# An antibody Fv against a cold-shock domain protein

The target was a protein containing a cold-shock domain (CSD), from a marine sediment metagenome.

Target sequence: MTELDNDRTGQILWFDPRKGIGFIGRDNGEKDLFVHWSNIDMDGFKTLKPGQIVSFDLGENHRGVQAVQVKIIKDVEDSEDEESKE

Starting Fv, with heavy chain (HC) and light chain (LC): VH: QVQLQQSGPEVVKPGASVKMSCKASGYTLTRYRMHWVRQKPGQGLDWIGYILPGPSITDYDEKFKGKATLTSDTSTSTAYMELSSLRSEDTAVYYCARLSSSSDGSIFLYYWGQGTLVTVSS VL: DIVMTQSPDSLAVSLGERVTMNCKSSQSLFFSNANKNALAWYQQKPGQSPKLLIYWASTRASGVPDRFSGSGSGTDFTLTISSVQAEDVAVYYCQQLVDGDTFGGGTKLEIK

Computed backbone of the complex, before any changes:
């Protein structure tokens, strides 16, 4: 139980918002972790941006380990200000 | 601030190829899809395809498969489109465009380059 | 392929008039990841690059005047300009983002 709550954070490497899939990079050299939009815990359009820091749990199915209950804990700050000003 | 700066106009002969560039600034190139759109003189917009530079995923509209090739160079923050076997009907302005940074609008094209005019003439 | 059909091809109105233009898709534009219709409207003024006006069928992009509004769902969509201004002279394009990214043929707006 306790090992499941340790170091459950990573950075979004890429995310394709049309297909709703992407990968999370983890700091300690572990394999990149798959994320599907249905496992993102947010309201509205469930999407991620590269560079966001997320928390997650590990889920397992017949295809292997994936991220579940994915939450953004640190957003990216580039470019959004320019769209706001327009 | 995000800017997409496209290469200058090209005049080429039928049968030639052209490779145009879209230099991105104000963001990390690998983070967002780069889309390409053609506009023939006096006509509407034709979606060509996109590249997601991180994993190098590409997709093309069917009529541009074999005609257009999308690549990128992350070290220079530049996306490229090469058009092959050019004919006079390929004369057009070619735009690069990037998705919105907003989470809500992240599949829609918000940032546009100024366009590259390609003229195919004998 | 999803075919996008815009109407009318062109229209001319007086300043201050209300304008509607239509966009019809050959298939539903419902986008399940967002529970919204994946339809955008763009404005292209003479000699300029396209500018995003409306996304998700009815959401105005940042900086777009409130005289622009989008409506519709499924296969039938409308762009409305409540009181046309001189700077609204442009061609307006709809775009679907469900399968590929195809544009309609455009509606040219002129002031008479």
């Amino acid at each position: 139980m306790t090992e499941l709550d340790n170091d459950r954070t990573g950075q979004i490497l890429w995310f394709d918002p049309r297909k709703g899939i992407g990968f999370i990079g983890r700091d300690n050299g572990e394999k990149d972790l798959f994320v599907h939009w249905s496992n993102i815990d947010m309201d509205g359009f469930k999407t991620l941006k590269p560079g966001q820091i997320v928390s997650f749990d590990l889920g397992e199915n017949h295809r292997g380990v994936q991220a579940v209950q994915v939450k953004i804990i640190k957003d990216v700050e580039d470019s959004e200000d320019e769209e706001s000003k327009e | 601030q995000v800017q997409l700066q496209q290469s200058g106009p090209e005049v080429v002969k039928p049968g030639a190829s052209v490779k145009m560039s879209c230099k991105a600034s104000g963001y990390t190139l690998t983070r967002y899809r780069m889309h390409w759109v053609r506009q023939k003189p006096g006509q509407g917009l034709d979606w060509i395809g996109y590249i997601l530079p991180g994993p190098s995923i590409t997709d093309y509209d069917e009529k541009f498969k074999g005609k257009a090739t999308l690549t990128s160079d992350t070290s220079t923050s530049t996306a490229y489109m090469e058009l092959s076997s050019l004919r006079s009907e390929d004369t057009a302005v070619y735009y690069c465009a990037r998705l919105s940074s907003s989470s809500d609008g992240s599949i829609f094209l918000y940032y546009w380059g100024q366009g590259t005019l390609v003229t195919v003439s004998s | 392929d999803i075919v996008m059909t815009q109407s009318p091809d062109s229209l001319a109105v007086s300043l201050g008039e209300r304008v509607t233009m239509n966009c019809k898709s050959s298939q539903s534009l419902f986008f399940s990841n967002a529970n919204k219709n994946a339809l955008a409207w763009y404005q292209q003024k003479p000699g300029q690059s396209p500018k995003l006006l409306i996304y998700w069928a009815s959401t105005r992009a940042s900086g777009v005047p409130d005289r622009f509004s989008g409506s519709g769902s499924g296969t039938d969509f409308t762009l409305t300009i409540s009181s046309v201004q001189a700077e609204d002279v442009a061609v307006y394009y709809c775009q679907q983002l469900v399968d590929g990214d195809t544009f309609g043929g455009g509606t040219k707006l002129e002031i008479k």

The site comprised an exposed strand and loop (W14 to K19), the aromatics W37 and F45, the nearby K46 to P50, and an acidic tail. Numbering is sequential along each chain, and residues without HC or LC belong to the target.

All structures and binding changes were computed, and none was checked by measurement. Each trial made one or more swaps in the template, the best design so far.

## Around R18 and the aromatic patch

Trial 1 applied HC I107W/LC D101G, and binding was presumably reduced. HC I107 had rested against P17, R18 and F45, while LC D101 formed a salt bridge with R18. The variant could not be placed reliably. Either added bulk or lost charge might have been responsible.

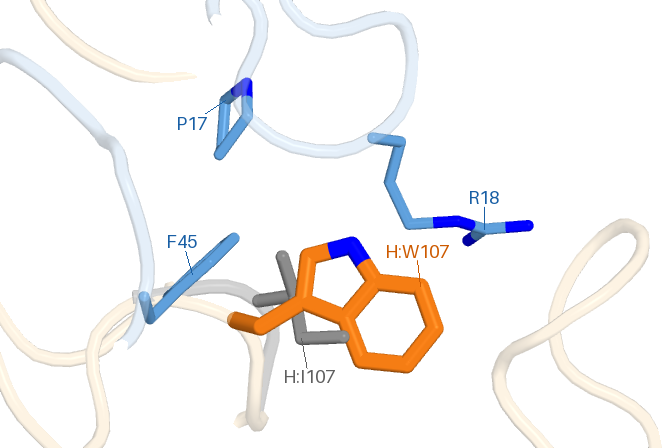
HC I107W, laid onto the earlier pose, beside P17, R18 and F45, with the old side chain gray, the new one orange and target residues blue. These views use one predicted model apiece and draw its polar contacts as dashes; only those that persist from model to model count as bonds in the text.

In trial 2, LC N33E gave a plausibly less stable interface. The CDR-L1 asparagine had hydrogen-bonded to W37 and touched both W37 and F45. No dependable pose emerged with glutamate, whose longer, charged side chain may have suited these rings poorly.

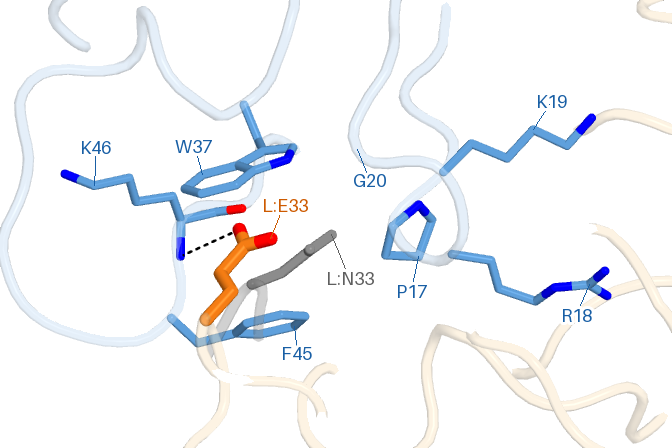
LC N33E with target residues including W37, F45 and K46.

## The acidic tail and W14

HC S100L/Y110R, in trial 3, appeared inconsequential for predicted binding. The serine had hydrogen-bonded to E83 and the tyrosine had leaned on it, but neither replacement engaged the target steadily. Elsewhere, some contacts with R18 and E83 faded, while HC D59 paired with R18 and HC R31 reached V76. These shifts may have balanced out, and the template stayed.

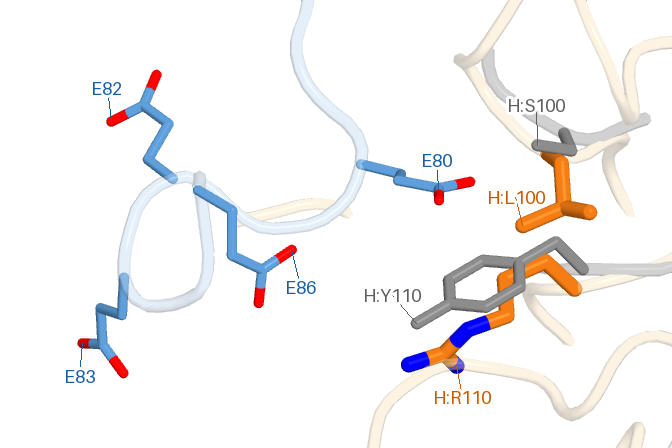
HC S100L/Y110R near E80, E82, E83 and E86.

Incorporating HC I57L in trial 4 was not expected to alter affinity. Leucine lay against W14 as isoleucine had, suggesting that the branching of this CDR-H2 side chain mattered little. The swap was not retained.

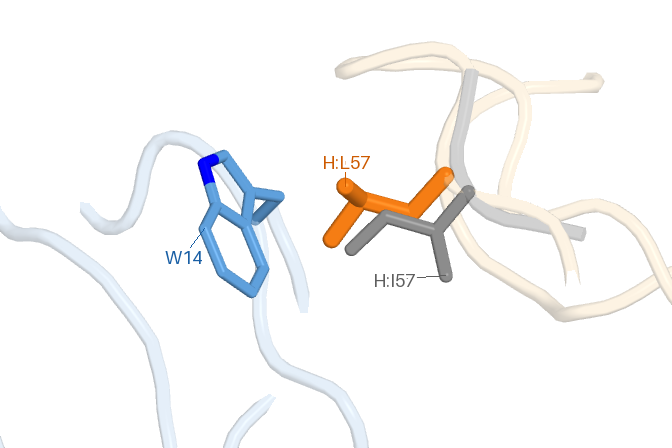
HC I57L beside W14.

## CDR-L1 and CDR-H3

With LC S32A applied in trial 5, binding was presumably enhanced. Serine had only grazed W37, whereas alanine settled against it, and HC D59 gained a salt bridge with R18. A methyl group probably suited the indole ring better than a hydroxyl, which is costly to strip of water. This variant became the template.

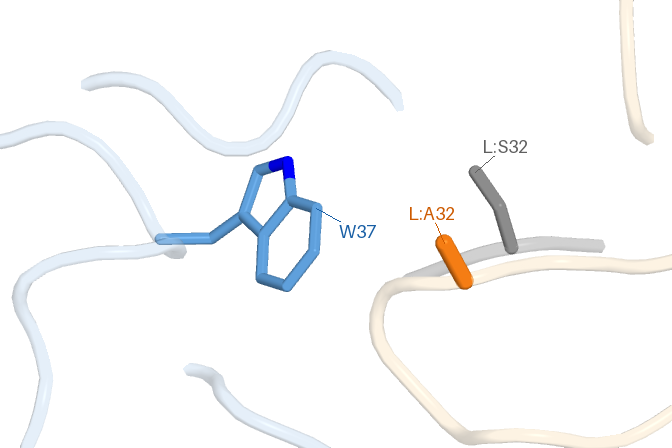
LC S32A beside W37.

After HC S102N in trial 6, the interface was plausibly as stable as before. Both polar side chains merely brushed E83, so this CDR-H3 position seemed peripheral. Serine stayed.

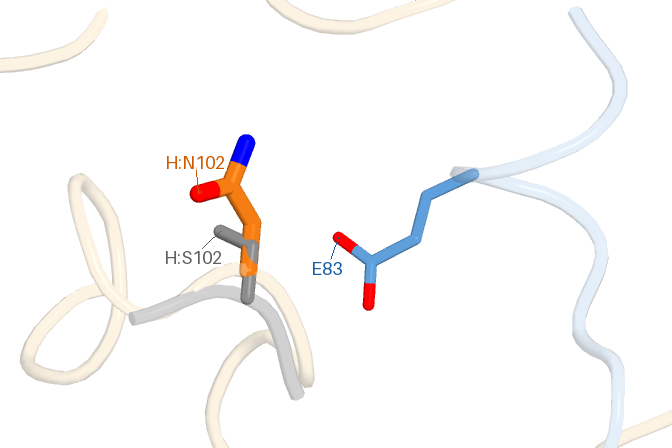
HC S102N near E83.

LC N33A, in trial 7, appeared beneficial to predicted binding and joined the template. Alanine gave up the hydrogen bond to W37 but kept the packing on W37 and F45, along with the backbone hydrogen bond to K46 that the template had by then. Taken with the glutamate result, this suggested that a small nonpolar group was worth more here than a polar contact.

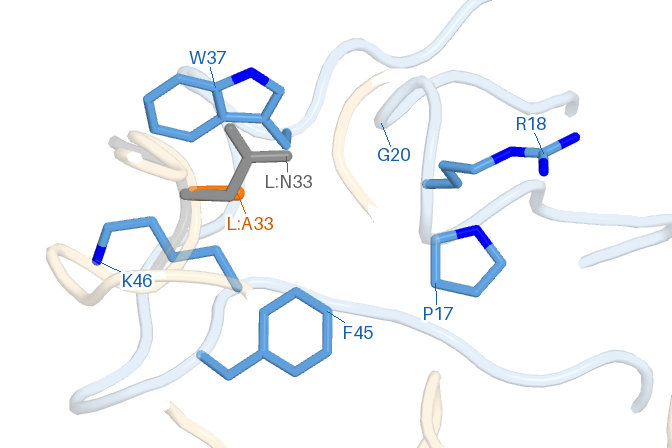
LC N33A with target residues including W37, F45 and K46.

Incorporating LC A34M in trial 8 was predicted to reduce affinity sharply. Alanine had sat against F45, and the methionine variant yielded no trustworthy pose. Both residues are hydrophobic, so the likelier problem was a lack of room.

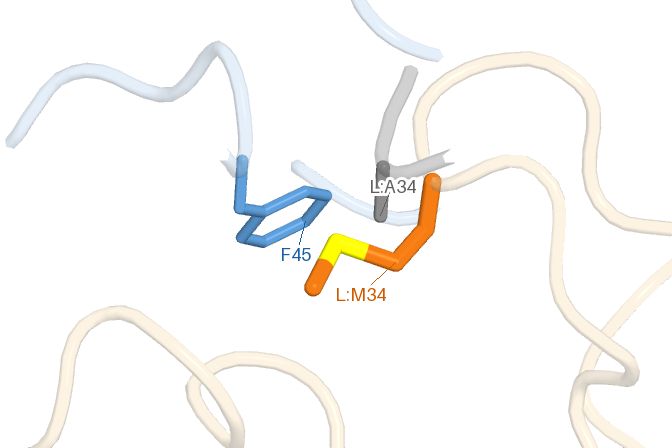
LC A34M beside F45.

## The strand and loop from W14 to K19

With HC Y50W/LC D101S applied in trial 9, binding was presumably much reduced. HC Y50 had hydrogen-bonded to D16, and LC D101 had paired with R18. Tryptophan lacks the tyrosine hydroxyl and serine lacks the charge, and each scarcely reached its former partner. The two losses could not be weighed separately.

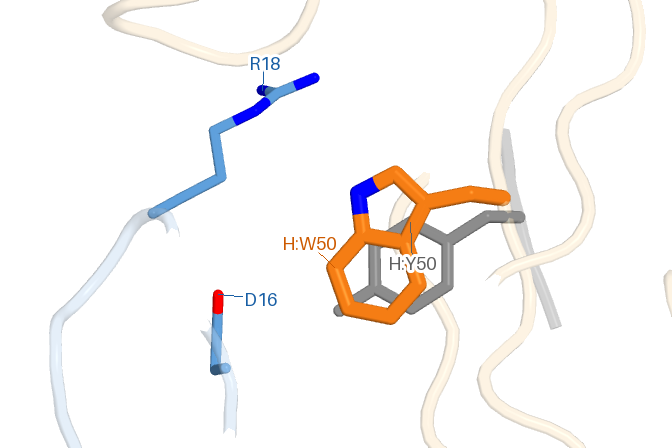
HC Y50W near D16 and R18.

In trial 10, HC I57V left the interface plausibly as stable as before. The shorter valine lost steady contact with W14 at no evident cost, so this contact probably contributed little. Isoleucine stayed.

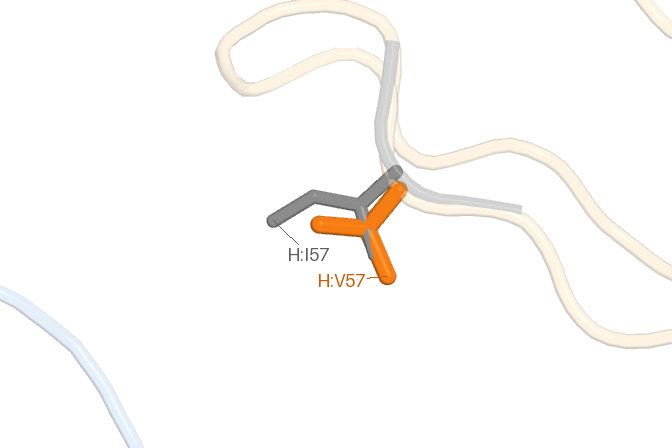
HC I57V, with the old binder laid onto the new pose and no target residue close enough to be drawn.

HC L52Y, in trial 11, appeared beneficial to modelled binding and was carried forward. Leucine had packed on W14. Tyrosine instead lay against F15 and D16 and hydrogen-bonded to the F15 backbone, while HC I107 gained packing on R18. Its reach and hydroxyl apparently suited the exposed strand in this template.

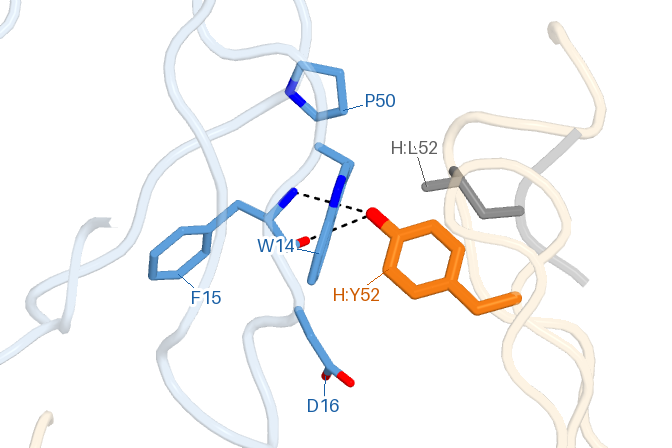
HC L52Y with W14, F15, D16 and P50.

Incorporating HC Y52L/LC A61L in trial 12 was expected to reduce affinity. HC L52 returned to W14, giving up the bond to F15, while LC position 61 made no lasting target contact with either side chain. HC I107 also lost its packing on R18, and LC S62 its bond to the E83 backbone, though LC L97 gained one to R18. Undoing the previous gain was a reasonable explanation, but an indirect effect of LC A61L remained possible.

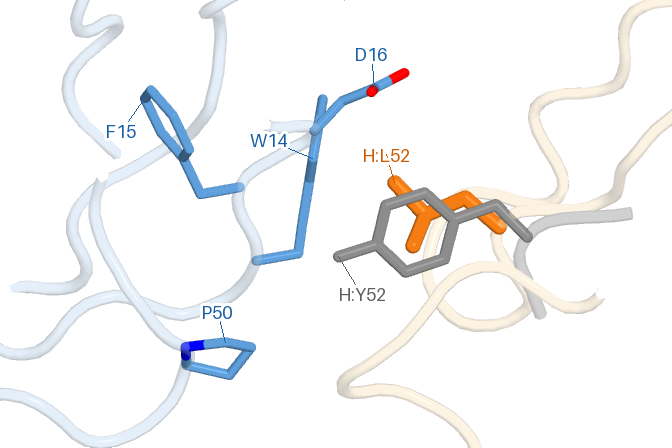
HC Y52L with W14, F15, D16 and P50.

With HC R33D applied in trial 13, binding was presumably maintained. This CDR-H1 arginine had formed a salt bridge with D16 and touched R18, but its charge lay close to the positive R18 and K19. Aspartate made no steady contact, while HC Y50 gained a hydrogen bond to D16 and HC D59 paired with K19. Relief of repulsion may have offset the lost bridge. The template was unchanged.

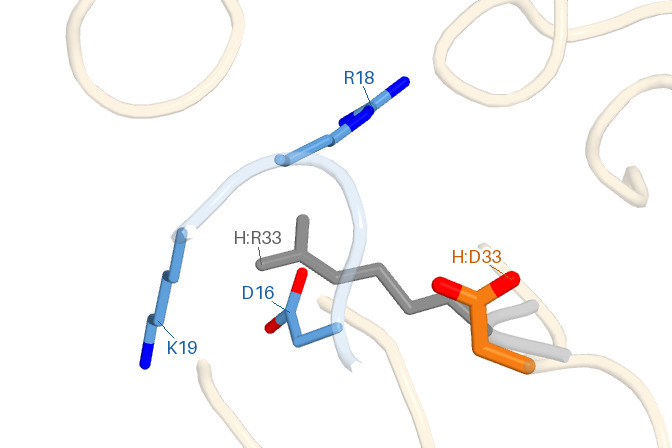
HC R33D near D16, R18 and K19.

After HC R33D/Y52L in trial 14, the interface was plausibly more stable, and both swaps entered the template. HC D33 removed the positive charge near R18 and K19, though it sat near the negative D16. HC L52 traded the F15 contacts for packing on W14 and D16, and HC Y32 newly engaged K49 and D78. HC R33D alone had been neutral, and leucine had trailed tyrosine alongside HC R33, so the positions seemed coupled. The contacts did not fully explain why.

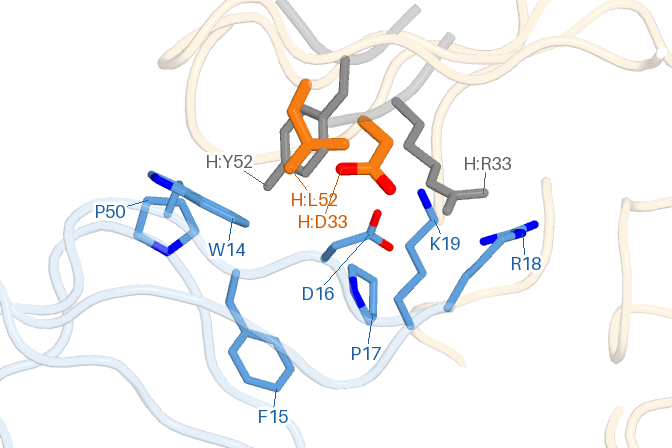
HC R33D/Y52L with target residues W14 through K19 and P50.

## Between R18 and F45

HC I107W, tried alone in trial 15, appeared strongly detrimental to predicted binding and was dropped. Like isoleucine, tryptophan touched P17 and F45. It also packed on R18 and hydrogen-bonded to the P17 backbone, replacing a backbone bond to R18. However, LC F31 and LC A33 lost their packing on F45, and LC A32 came away from W37. The large ring probably displaced CDR-L1, and may also have contributed to the outcome of trial 1.

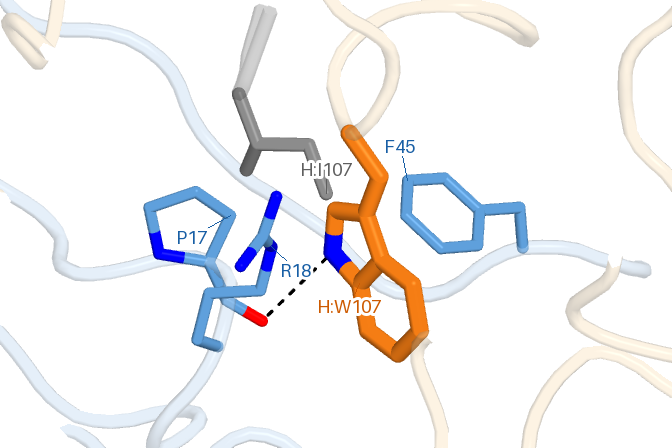
HC I107W beside P17, R18 and F45.

## What the target wants from a binder

The best design came from trial 14. It carried HC R33D and LC S32A/N33A, with HC L52 restored, and was predicted to bind far better than the starting Fv, in a confidently modelled pose.

Its sequence: VH: QVQLQQSGPEVVKPGASVKMSCKASGYTLTRYDMHWVRQKPGQGLDWIGYILPGPSITDYDEKFKGKATLTSDTSTSTAYMELSSLRSEDTAVYYCARLSSSSDGSIFLYYWGQGTLVTVSS VL: DIVMTQSPDSLAVSLGERVTMNCKSSQSLFFAAANKNALAWYQQKPGQSPKLLIYWASTRASGVPDRFSGSGSGTDFTLTISSVQAEDVAVYYCQQLVDGDTFGGGTKLEIK

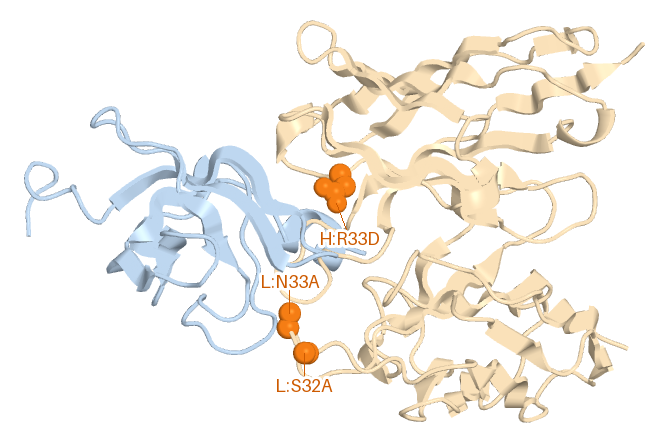
The whole final complex, with the target pale blue, the binder pale orange and side chains that differ from the start as orange spheres.

The predictions favored a close, nonpolar fit over W37 and F45, with alanines at LC 32, 33 and 34 and isoleucine at HC 107. LC F31 and LC W56 also covered F45, though neither was varied. Glutamate at LC 33 and extra bulk at LC 34 or HC 107 were changes to avoid.

Around D16, R18 and K19, the models favored keeping the hydrogen bond from HC Y50 and the negative charge of LC D101, although neither was tested alone. HC 33 and HC 52 were best chosen together: tyrosine was preferred with arginine, but aspartate with leucine did better still.

HC 57 tolerated each aliphatic residue tried, and swaps facing E83 brought no predicted gain. The clearest preferences lay at the aromatic patch, where small, uncharged side chains let the binder sit close.